# Designing a minibinder against ArdA, one mutant at a time

The target is the antirestriction protein ArdA from Eubacteriales, and the binder is a 65-residue minibinder.

Target sequence: MDAESNDYRITEMELPFAEEVDEDTTVDRLNDFYYTYESLPADLKEDYGELMCHFTSLEELHQHRHDIIHYSWCKNMADVAKHLLDNDPAFAELDERLARYFDFEAYGQYLDDNGKFIETEHGIYELP

Starting design: SASSAAWYIGFIYRAALERLQKLLRESKDQDEKDELRELISSLKEFYEKYGNGDSYAEFLKKRNQ

Backbone model:
């Protein structure tokens, strides 16, 4: 991005954060929104519209950007549940024969019922 | 973030234990019963080491704080 030329160009383009701005928004304010948006992790930018359904503002999303967990390889909550099990060091000592008695669909549903998860075309996000 | 591990262990423990105990009650094969008893013992030992008593209930309290 060319910092010197981008103020004007941003004003003339459809912006992902358009709902943050109005006719009274200054150029300096637009630049602040743009830099806040651009500092988001790339995956959060790609799913910005869906993520913003769960935050009151771009600033709030940015404040919590490192508290959002993206399970990009997970297509459903059972995948998330299995991932959490596989990555917990306590379960390294679990008798591996026990795995066939675990119902990851039920465990995934429990997670979904008791947490804040959203599904996008790019996987599942866990929100704070 | 990492606080979910304790409830996860408790949830897995209770659900898996219930299923194993049901299979043990219903089994008519002594070799299967012996394996199920070993698995139940292993699961209880795991929970004793890594669980926190009623960790599902404790997790719910922590998530509401």
């Amino acid at each position: 991005m060319d910092a010197e030329s981008n103020d004007y160009r941003i004003t003339e383009m459809e912006l992902p954060f358009a709902e943050e701005v109005d006719e009274d928004t200054t150029v300096d304010r637009l630049n602040d929104f743009y830099y806040t948006y651009e500092s988001l992790p790339a995956d959060l930018k790609e799913d910005y519209g869906e993520l913003m359904c769960h935050f009151t503002s771009l600033e709030e999303l940015h404040q919590h950007r490192h508290d959002i967990i993206h399970y990009s390889w997970c297509k459903n909550m059972a995948d998330v549940a299995k991932h959490l099990l596989d990555n917990d060091p306590a379960f390294a000592e679990l008798d591996e024969r026990l795995a066939r008695y675990f119902d990851f669909e039920a465990y995934g549903q429990y997670l979904d019922d008791n947490g804040k998860f959203i599904e996008t075309e790019h996987g599942i996000y866990e929100l704070p | 973030s990492a606080s979910s591990a304790a409830w996860y262990i408790g949830f897995i423990y209770r659900a898996a234990l219930e299923r194993l105990q049901k299979l043990l009650r219903e089994s008519k094969d002594q070799d299967e019963k012996d394996e199920l008893r070993e698995l139940i013992s292993s699961l209880k030992e795991f929970y004793e080491k890594y669980g926190n008593g009623d960790s599902y209930a404790e997790f719910l309290k922590k998530r509401n704080q």

Every structure and every outcome below was computed, not measured in a laboratory.

## L39M

L39 sits in helix 2 of the binder, and the first mutant replaces it with methionine. Does trading one long hydrophobic side chain for another change anything?

Prediction: the edit is harmless, with no real change in predicted affinity, and the starting design stays the working design. L39 lies against the target's R97, L98 and Y101, and M39 touches the same three residues. Elsewhere, the binder's Y8 loses its contact with the target's L84. Leucine and methionine are similar in size and both nonpolar, which probably explains the tie.

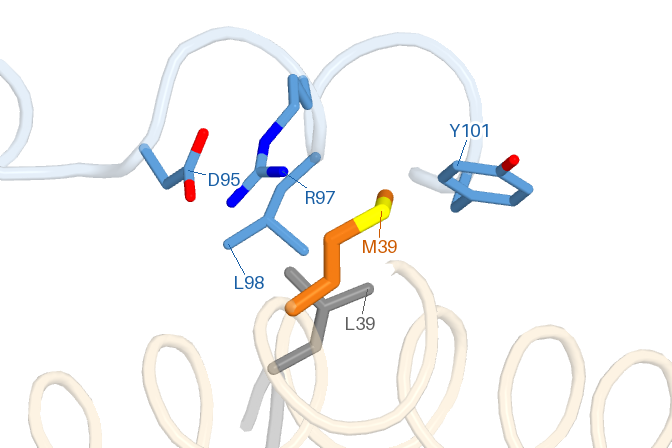
Close-up of L39M with the target's D95, R97, L98 and Y101; the old side chain is gray, the new one orange and the target's residues blue. These views use one predicted model apiece and draw its polar contacts as dashes; the text goes by what most predictions agree on, which may be fewer bonds.

## L43S

One turn further along helix 2 is L43. What happens if this leucine becomes serine, which is small and polar?

Prediction: this mutant is a poorer predicted binder, so L43 stays. In the working design, L43 rests against the target's L98. The model does not place S43 reliably against any target residue. A likely reason is that serine is too short and too polar to replace leucine beside another leucine.

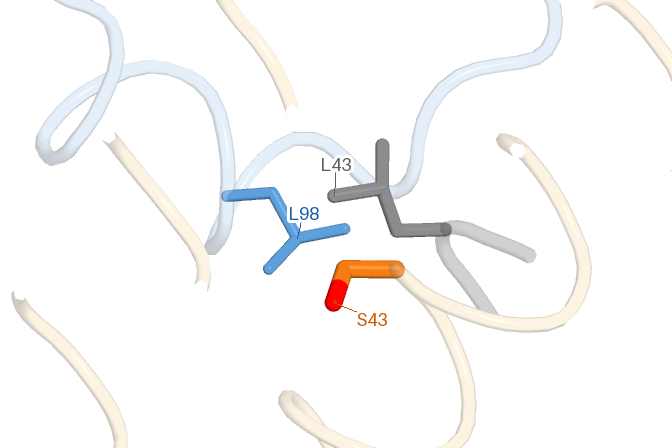
Close-up of L43S with the target's L98.

## S4R and F46W

This mutant carries two edits. S4, near the start of helix 1, becomes arginine, and F46, in helix 2, becomes tryptophan. Is the pair an improvement?

Prediction: yes, the mutant is superior by the score, and both edits carry forward into the working design. S4 had no steady contact with the target, whereas R4 touches L111 and forms a salt bridge with E126. F46 lay against A90, F91 and L94. W46 keeps A90 and L94, and its side chain hydrogen-bonds to the backbone of A90.

The predicted pose also shifts: Y8 gains a hydrogen bond to D88 but loses L84, and F11 trades Y110 for F102. New charge pairing and the new hydrogen bond may both help, but the two edits were made together, so neither can be given the credit.

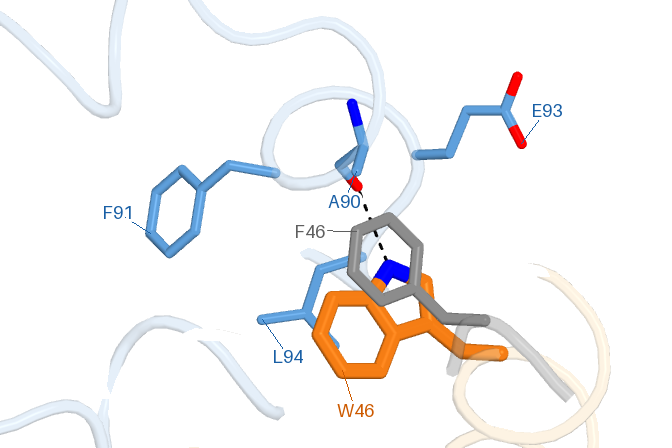
Close-up of F46W with the target's A90, F91, E93 and L94.

## L39A

Back to position 39, this time with alanine. Can the helix manage with only a stub there?

Prediction: no, predicted affinity falls by a large margin, and L39 is kept. L39 touches R97 and L98 in the working design, while A39 has no reliably placed contact. Alanine is nonpolar, as leucine and methionine are, so the loss seems to come from size: the side chain is probably too short to cover this surface.

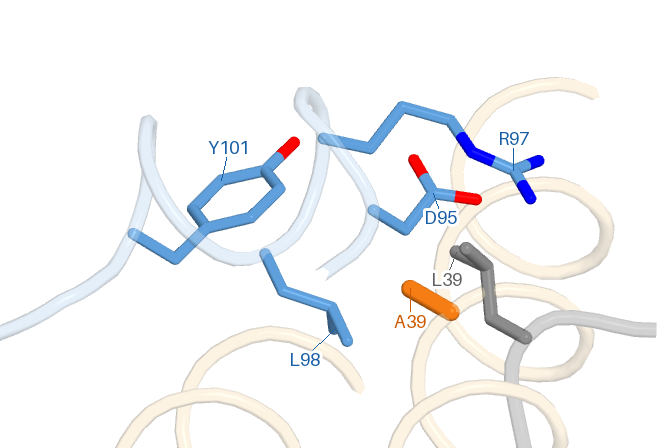
Close-up of L39A with the target's D95, R97, L98 and Y101.

## L43A

Serine at position 43 was both smaller and more polar than leucine. Alanine is small but nonpolar. Does that rescue the position?

Prediction: it does not. The edit is predicted to be harmful, and the working design is unchanged. The contact between L43 and the target's L98 again has no dependable replacement. Since a small nonpolar residue fails as well, lost bulk is probably a good part of the problem.

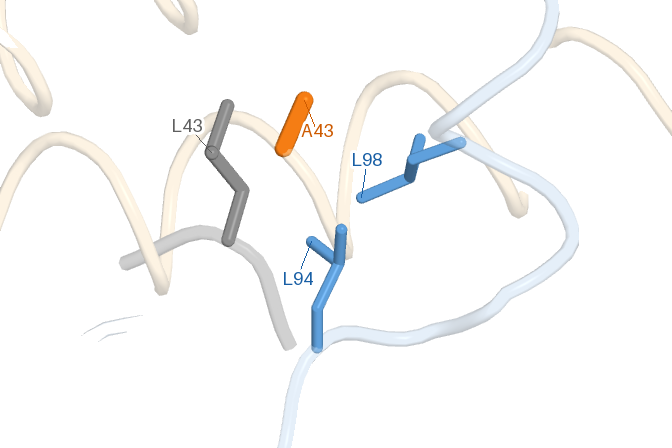
Close-up of L43A with the target's L94 and L98.

## S42M and W46Y

Two helix 2 edits come together here: S42 becomes methionine, and W46 becomes tyrosine. Do a larger side chain at 42 and a smaller aromatic ring at 46 balance out?

Prediction: the mutant is inferior by the score, and neither edit is kept. M42 settles against the target's D95, which S42 only grazed along with L98. Y46 holds every contact listed for W46: A90, L94 and the hydrogen bond to the backbone of A90. Away from the edits, F11 loses F102.

One possible reason is that a nonpolar methionine gains little beside a charged aspartate. The contacts do not settle the matter, though, and the two edits are not separated.

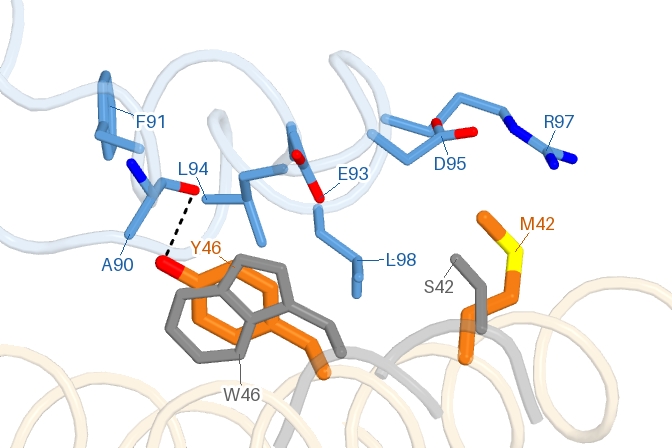
Close-up of S42M and W46Y with the target's A90, F91, E93, L94, D95, R97 and L98.

## Y50V

Y50 lies near the end of helix 2. Does the interface need its ring and hydroxyl, or will valine do?

Prediction: valine is about as good, and the working design keeps Y50. The tyrosine touches A90 and E93 and hydrogen-bonds to E93. V50 keeps only A90. Other contacts rearrange: I9 and W46 gain F91 and A16 gains F102, while W7 loses Y107, Y8 loses its packing against D88 and F11 loses F102. Those gains may offset the lost hydrogen bond.

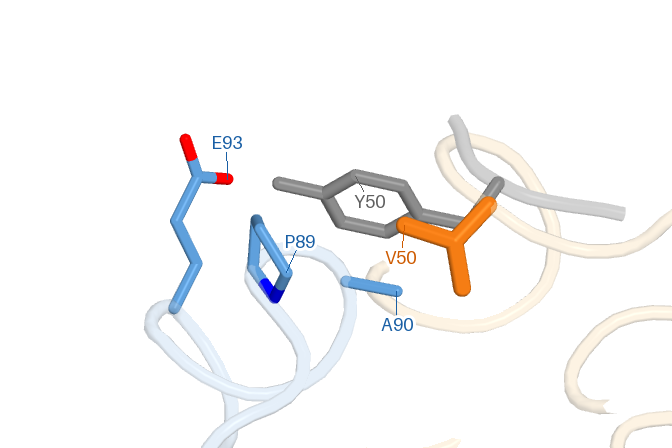
Close-up of Y50V with the target's P89, A90 and E93.

## F59L

F59 is in helix 3, at the margin of the interface. Does shrinking it to leucine matter?

Prediction: the edit is harmless and is not carried forward. F59 makes only slight contact with the target's Y110 and N114, and L59 has no steady contact at all. Nearby, Y56 gains A90. A side chain that contributes so little can probably be changed at little cost.

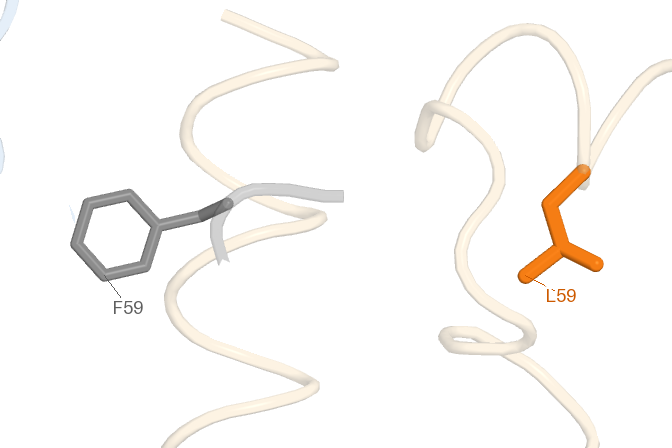
Close-up of F59L, with the old binder laid onto the new pose and no target residue close enough to be drawn.

## F11Y

F11, in helix 1, faces the target. Tyrosine keeps the aromatic ring and adds a hydroxyl. Is that useful?

Prediction: predicted affinity neither rises nor falls to speak of, so F11 remains. F11 lies against F102, D103 and A106, whereas Y11 moves to Y107. A16 gains F102, and W7 loses Y107. The contacts are exchanged rather than clearly improved, which fits an even result.

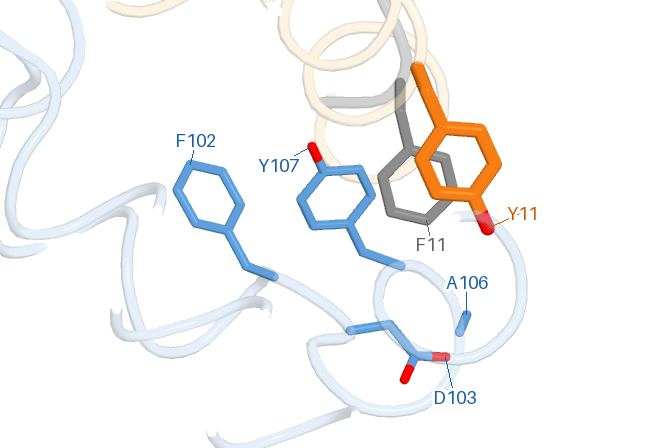
Close-up of F11Y with the target's F102, D103, A106 and Y107.

## E38Y

E38 sits in helix 2, near the target's positively charged R97. What if an aromatic residue replaces the acid?

Prediction: the result is level, and E38 stays. In the working design E38 only brushes R97, while Y38 lies firmly against it. A16 gains F102 and L39 gains D95, but W7 loses Y107, and Y8 loses both its packing and its hydrogen bond to D88. The better contact at 38 may simply be paid for by the losses in helix 1.

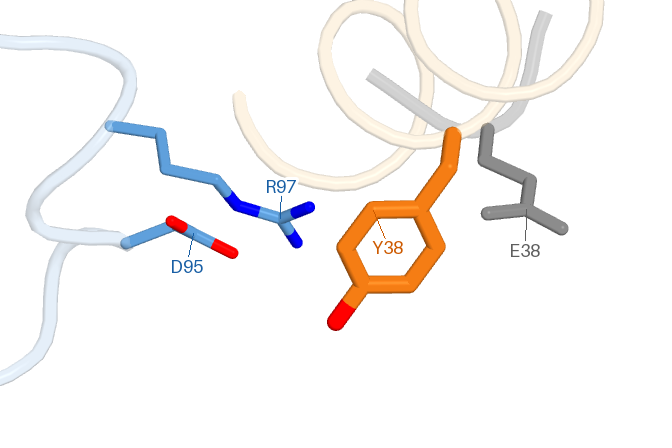
Close-up of E38Y with the target's D95 and R97.

## L36Q

L36, also in helix 2, becomes glutamine here. Does a polar side chain do damage at this spot?

Prediction: it does no visible harm, and no good either, so the working design stands. L36 is only lightly in touch with the target's Y101, and Q36 has no steady contact. I9 and W46 gain F91, while Y8 loses D88 and F11 loses F102. With so little contact to begin with, polarity here probably matters little.

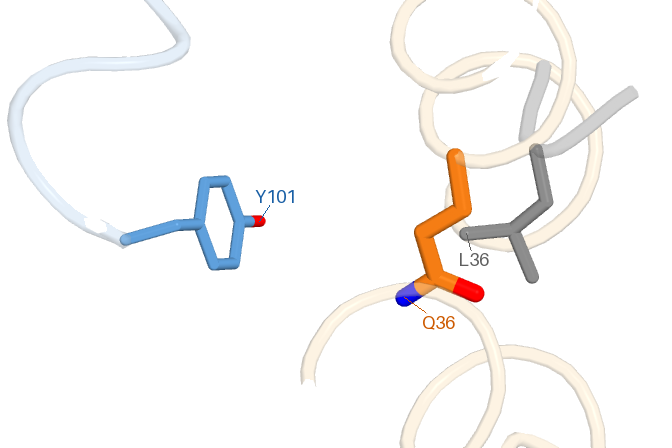
Close-up of L36Q with the target's Y101.

## I12F

I12 is in the middle of the helix 1 face that meets the target. Is there room for a larger, aromatic side chain?

Prediction: there appears to be, because this mutant is a better predicted binder and F12 joins the working design. I12 touches F91, L94 and F102. F12 keeps L94 and F102 and reaches L98, though it gives up F91. Y8 also gains F102 and a hydrogen bond to the backbone of F91. The larger ring probably fills this nonpolar surface more fully.

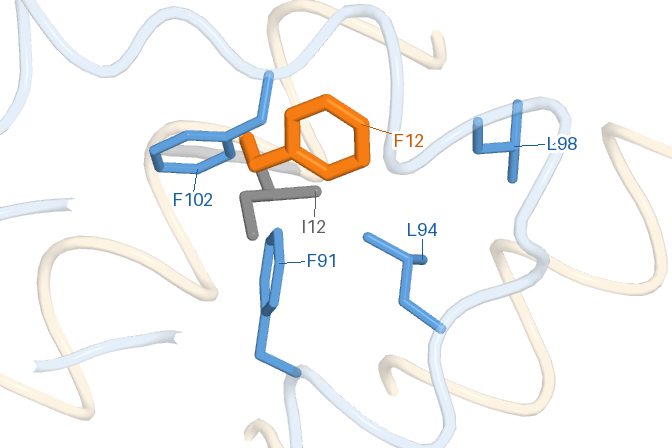
Close-up of I12F with the target's F91, L94, L98 and F102.

## F11Y beside F12

The same edit at position 11 returns, now with F12 next to it. Does the new neighbor alter the verdict?

Prediction: this time the mutant is superior by the score, and Y11 is carried forward. The listed contacts do not say why: F11 touches A106, Y11 touches A106, and no new hydrogen bond appears. What the pair of F11Y trials does show is that an edit's predicted value can depend on the design around it.

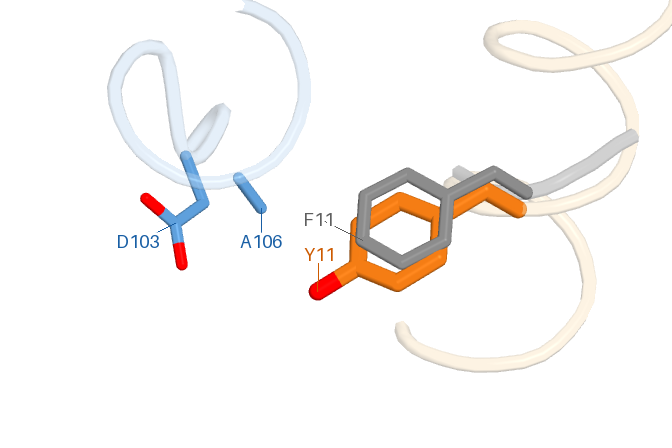
Close-up of F11Y with the target's D103 and A106.

## A5S

A5 is near the start of helix 1. Can a small polar residue add something there?

Prediction: the mutant merely matches the working design, which keeps A5. A5 has a faint contact with the target's Y107, while S5 forms a hydrogen bond to D88. Perhaps that bond is worth little on balance, since polar groups must also give up water to pair.

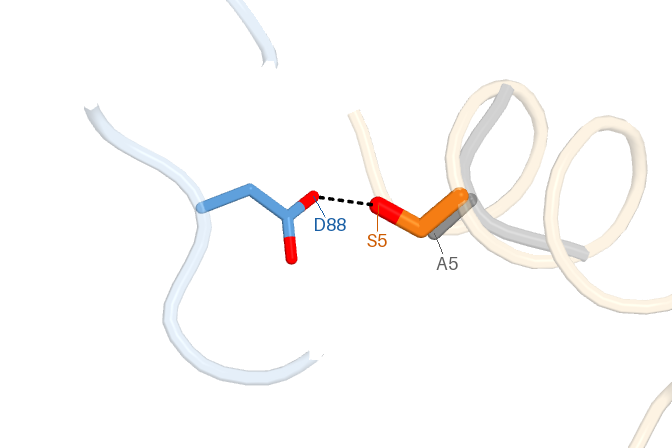
Close-up of A5S with the target's D88.

## Y8H and L43S

This mutant changes Y8, in helix 1, to histidine and L43, in helix 2, to serine. How much does the pair cost or gain?

Prediction: it is a far poorer predicted binder, and both edits are dropped. Y8 touches L85, D88, F91, F102 and Y107, with hydrogen bonds to D88 and to the backbone of F91. L43 touches L98. Neither H8 nor S43 is placed reliably against the target. L43S was also unfavorable alone, in the starting design. Losing the tyrosine's broad contact may add to the damage, but Y8H was never tried by itself.

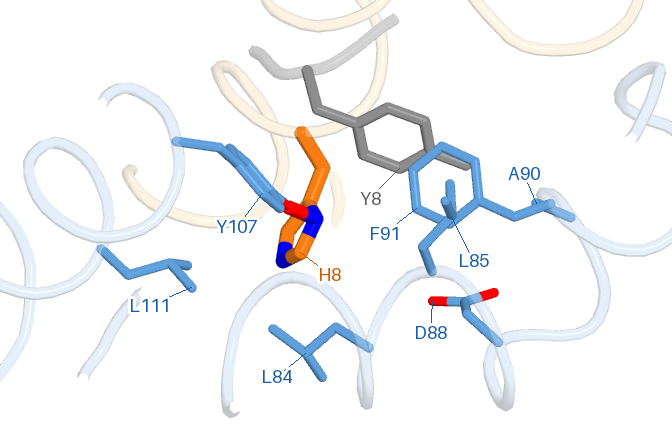
Close-up of Y8H with the target's L84, L85, D88, A90, F91, Y107 and L111.

## F12V

Position 12 now holds phenylalanine. Would the slimmer valine serve as well?

Prediction: no, predicted affinity falls, and F12 stays. F12 touches L94, L98 and F102, while V12 touches F91 and F102. The pose shifts, with Y8 gaining L111, Y11 gaining Y107, L23 gaining Y101 and W7 losing Y107. Valine is nonpolar but small, so it probably leaves part of the surface near L94 and L98 uncovered.

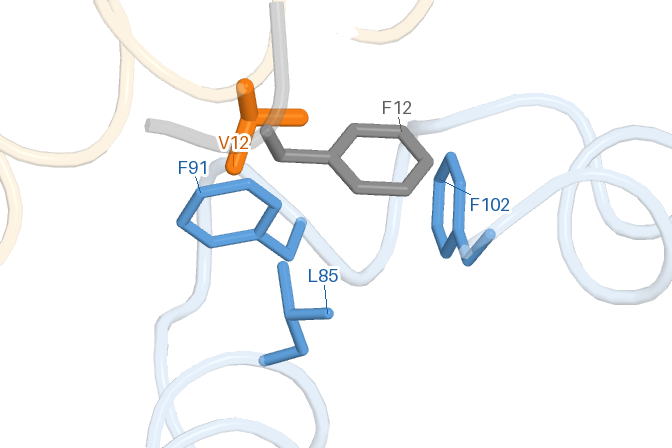
Close-up of F12V, with the old binder laid onto the new pose and the target's L85, F91 and F102.

## A16V

A16 is one turn beyond F12 in helix 1. Does a slightly larger nonpolar side chain help?

Prediction: the edit is predicted to be helpful, and V16 enters the working design. A16 has no steady contact, whereas V16 reaches Y101 and F102. W7 gains a hydrogen bond to Y110, and Y8 gains packing and a hydrogen bond to the backbone of A81. W7 loses Y107 and Y11 loses A106. Valine's extra bulk probably suits the aromatic residues it now meets.

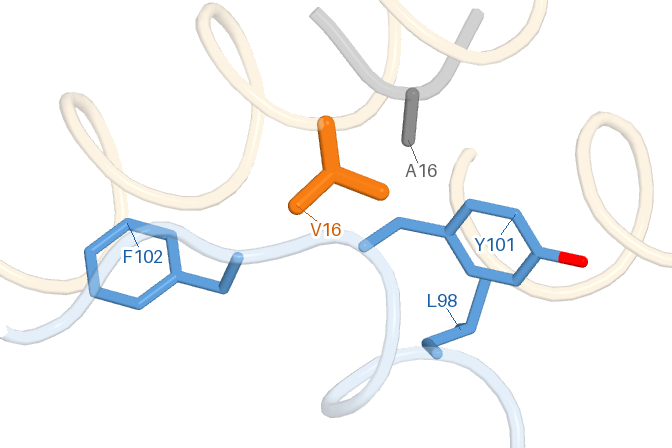
Close-up of A16V with the target's L98, Y101 and F102.

## The final design

The overall best is the design with S4R, F11Y, I12F, A16V and F46W. It is predicted to be a far better binder than the starting design.

Final design: SASRAAWYIGYFYRAVLERLQKLLRESKDQDEKDELRELISSLKEWYEKYGNGDSYAEFLKKRNQ

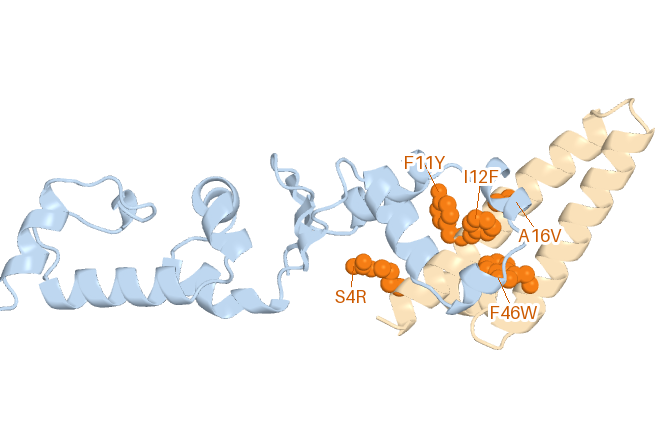
The whole final complex, with the target pale blue, the binder pale orange and the side chains that differ from the start shown as orange spheres.

## What this target wants from a binder

The predictions favor two binder helices laid against a largely nonpolar, aromatic-rich surface. From helix 1, position 12 wants a large aromatic: phenylalanine beats both isoleucine and valine there, near the target's L94, L98 and F102. Position 16 favors valine over alanine, beside Y101 and F102. Tyrosine at 11 helps only in the later design, so that lesson depends on context. Y8 makes many contacts and looks worth keeping, though its one replacement was tested alongside L43S.

From helix 2, position 39 needs a long nonpolar side chain, either leucine or methionine, against R97 and L98. Position 43 wants leucine against L98. Tryptophan at 46 and arginine at 4, which pairs with the target's E126, belong to a favorable combination, but their separate shares are unknown.

The clearest thing to avoid is cutting 39 or 43 down to a small residue. Methionine at 42 together with tyrosine at 46 is also unfavorable, with the cause unresolved. Positions 5, 36, 38, 50 and 59 tolerate the edits tried, so they seem better places to adjust other properties than to seek affinity. A new contact or hydrogen bond does not by itself promise a better predicted binder.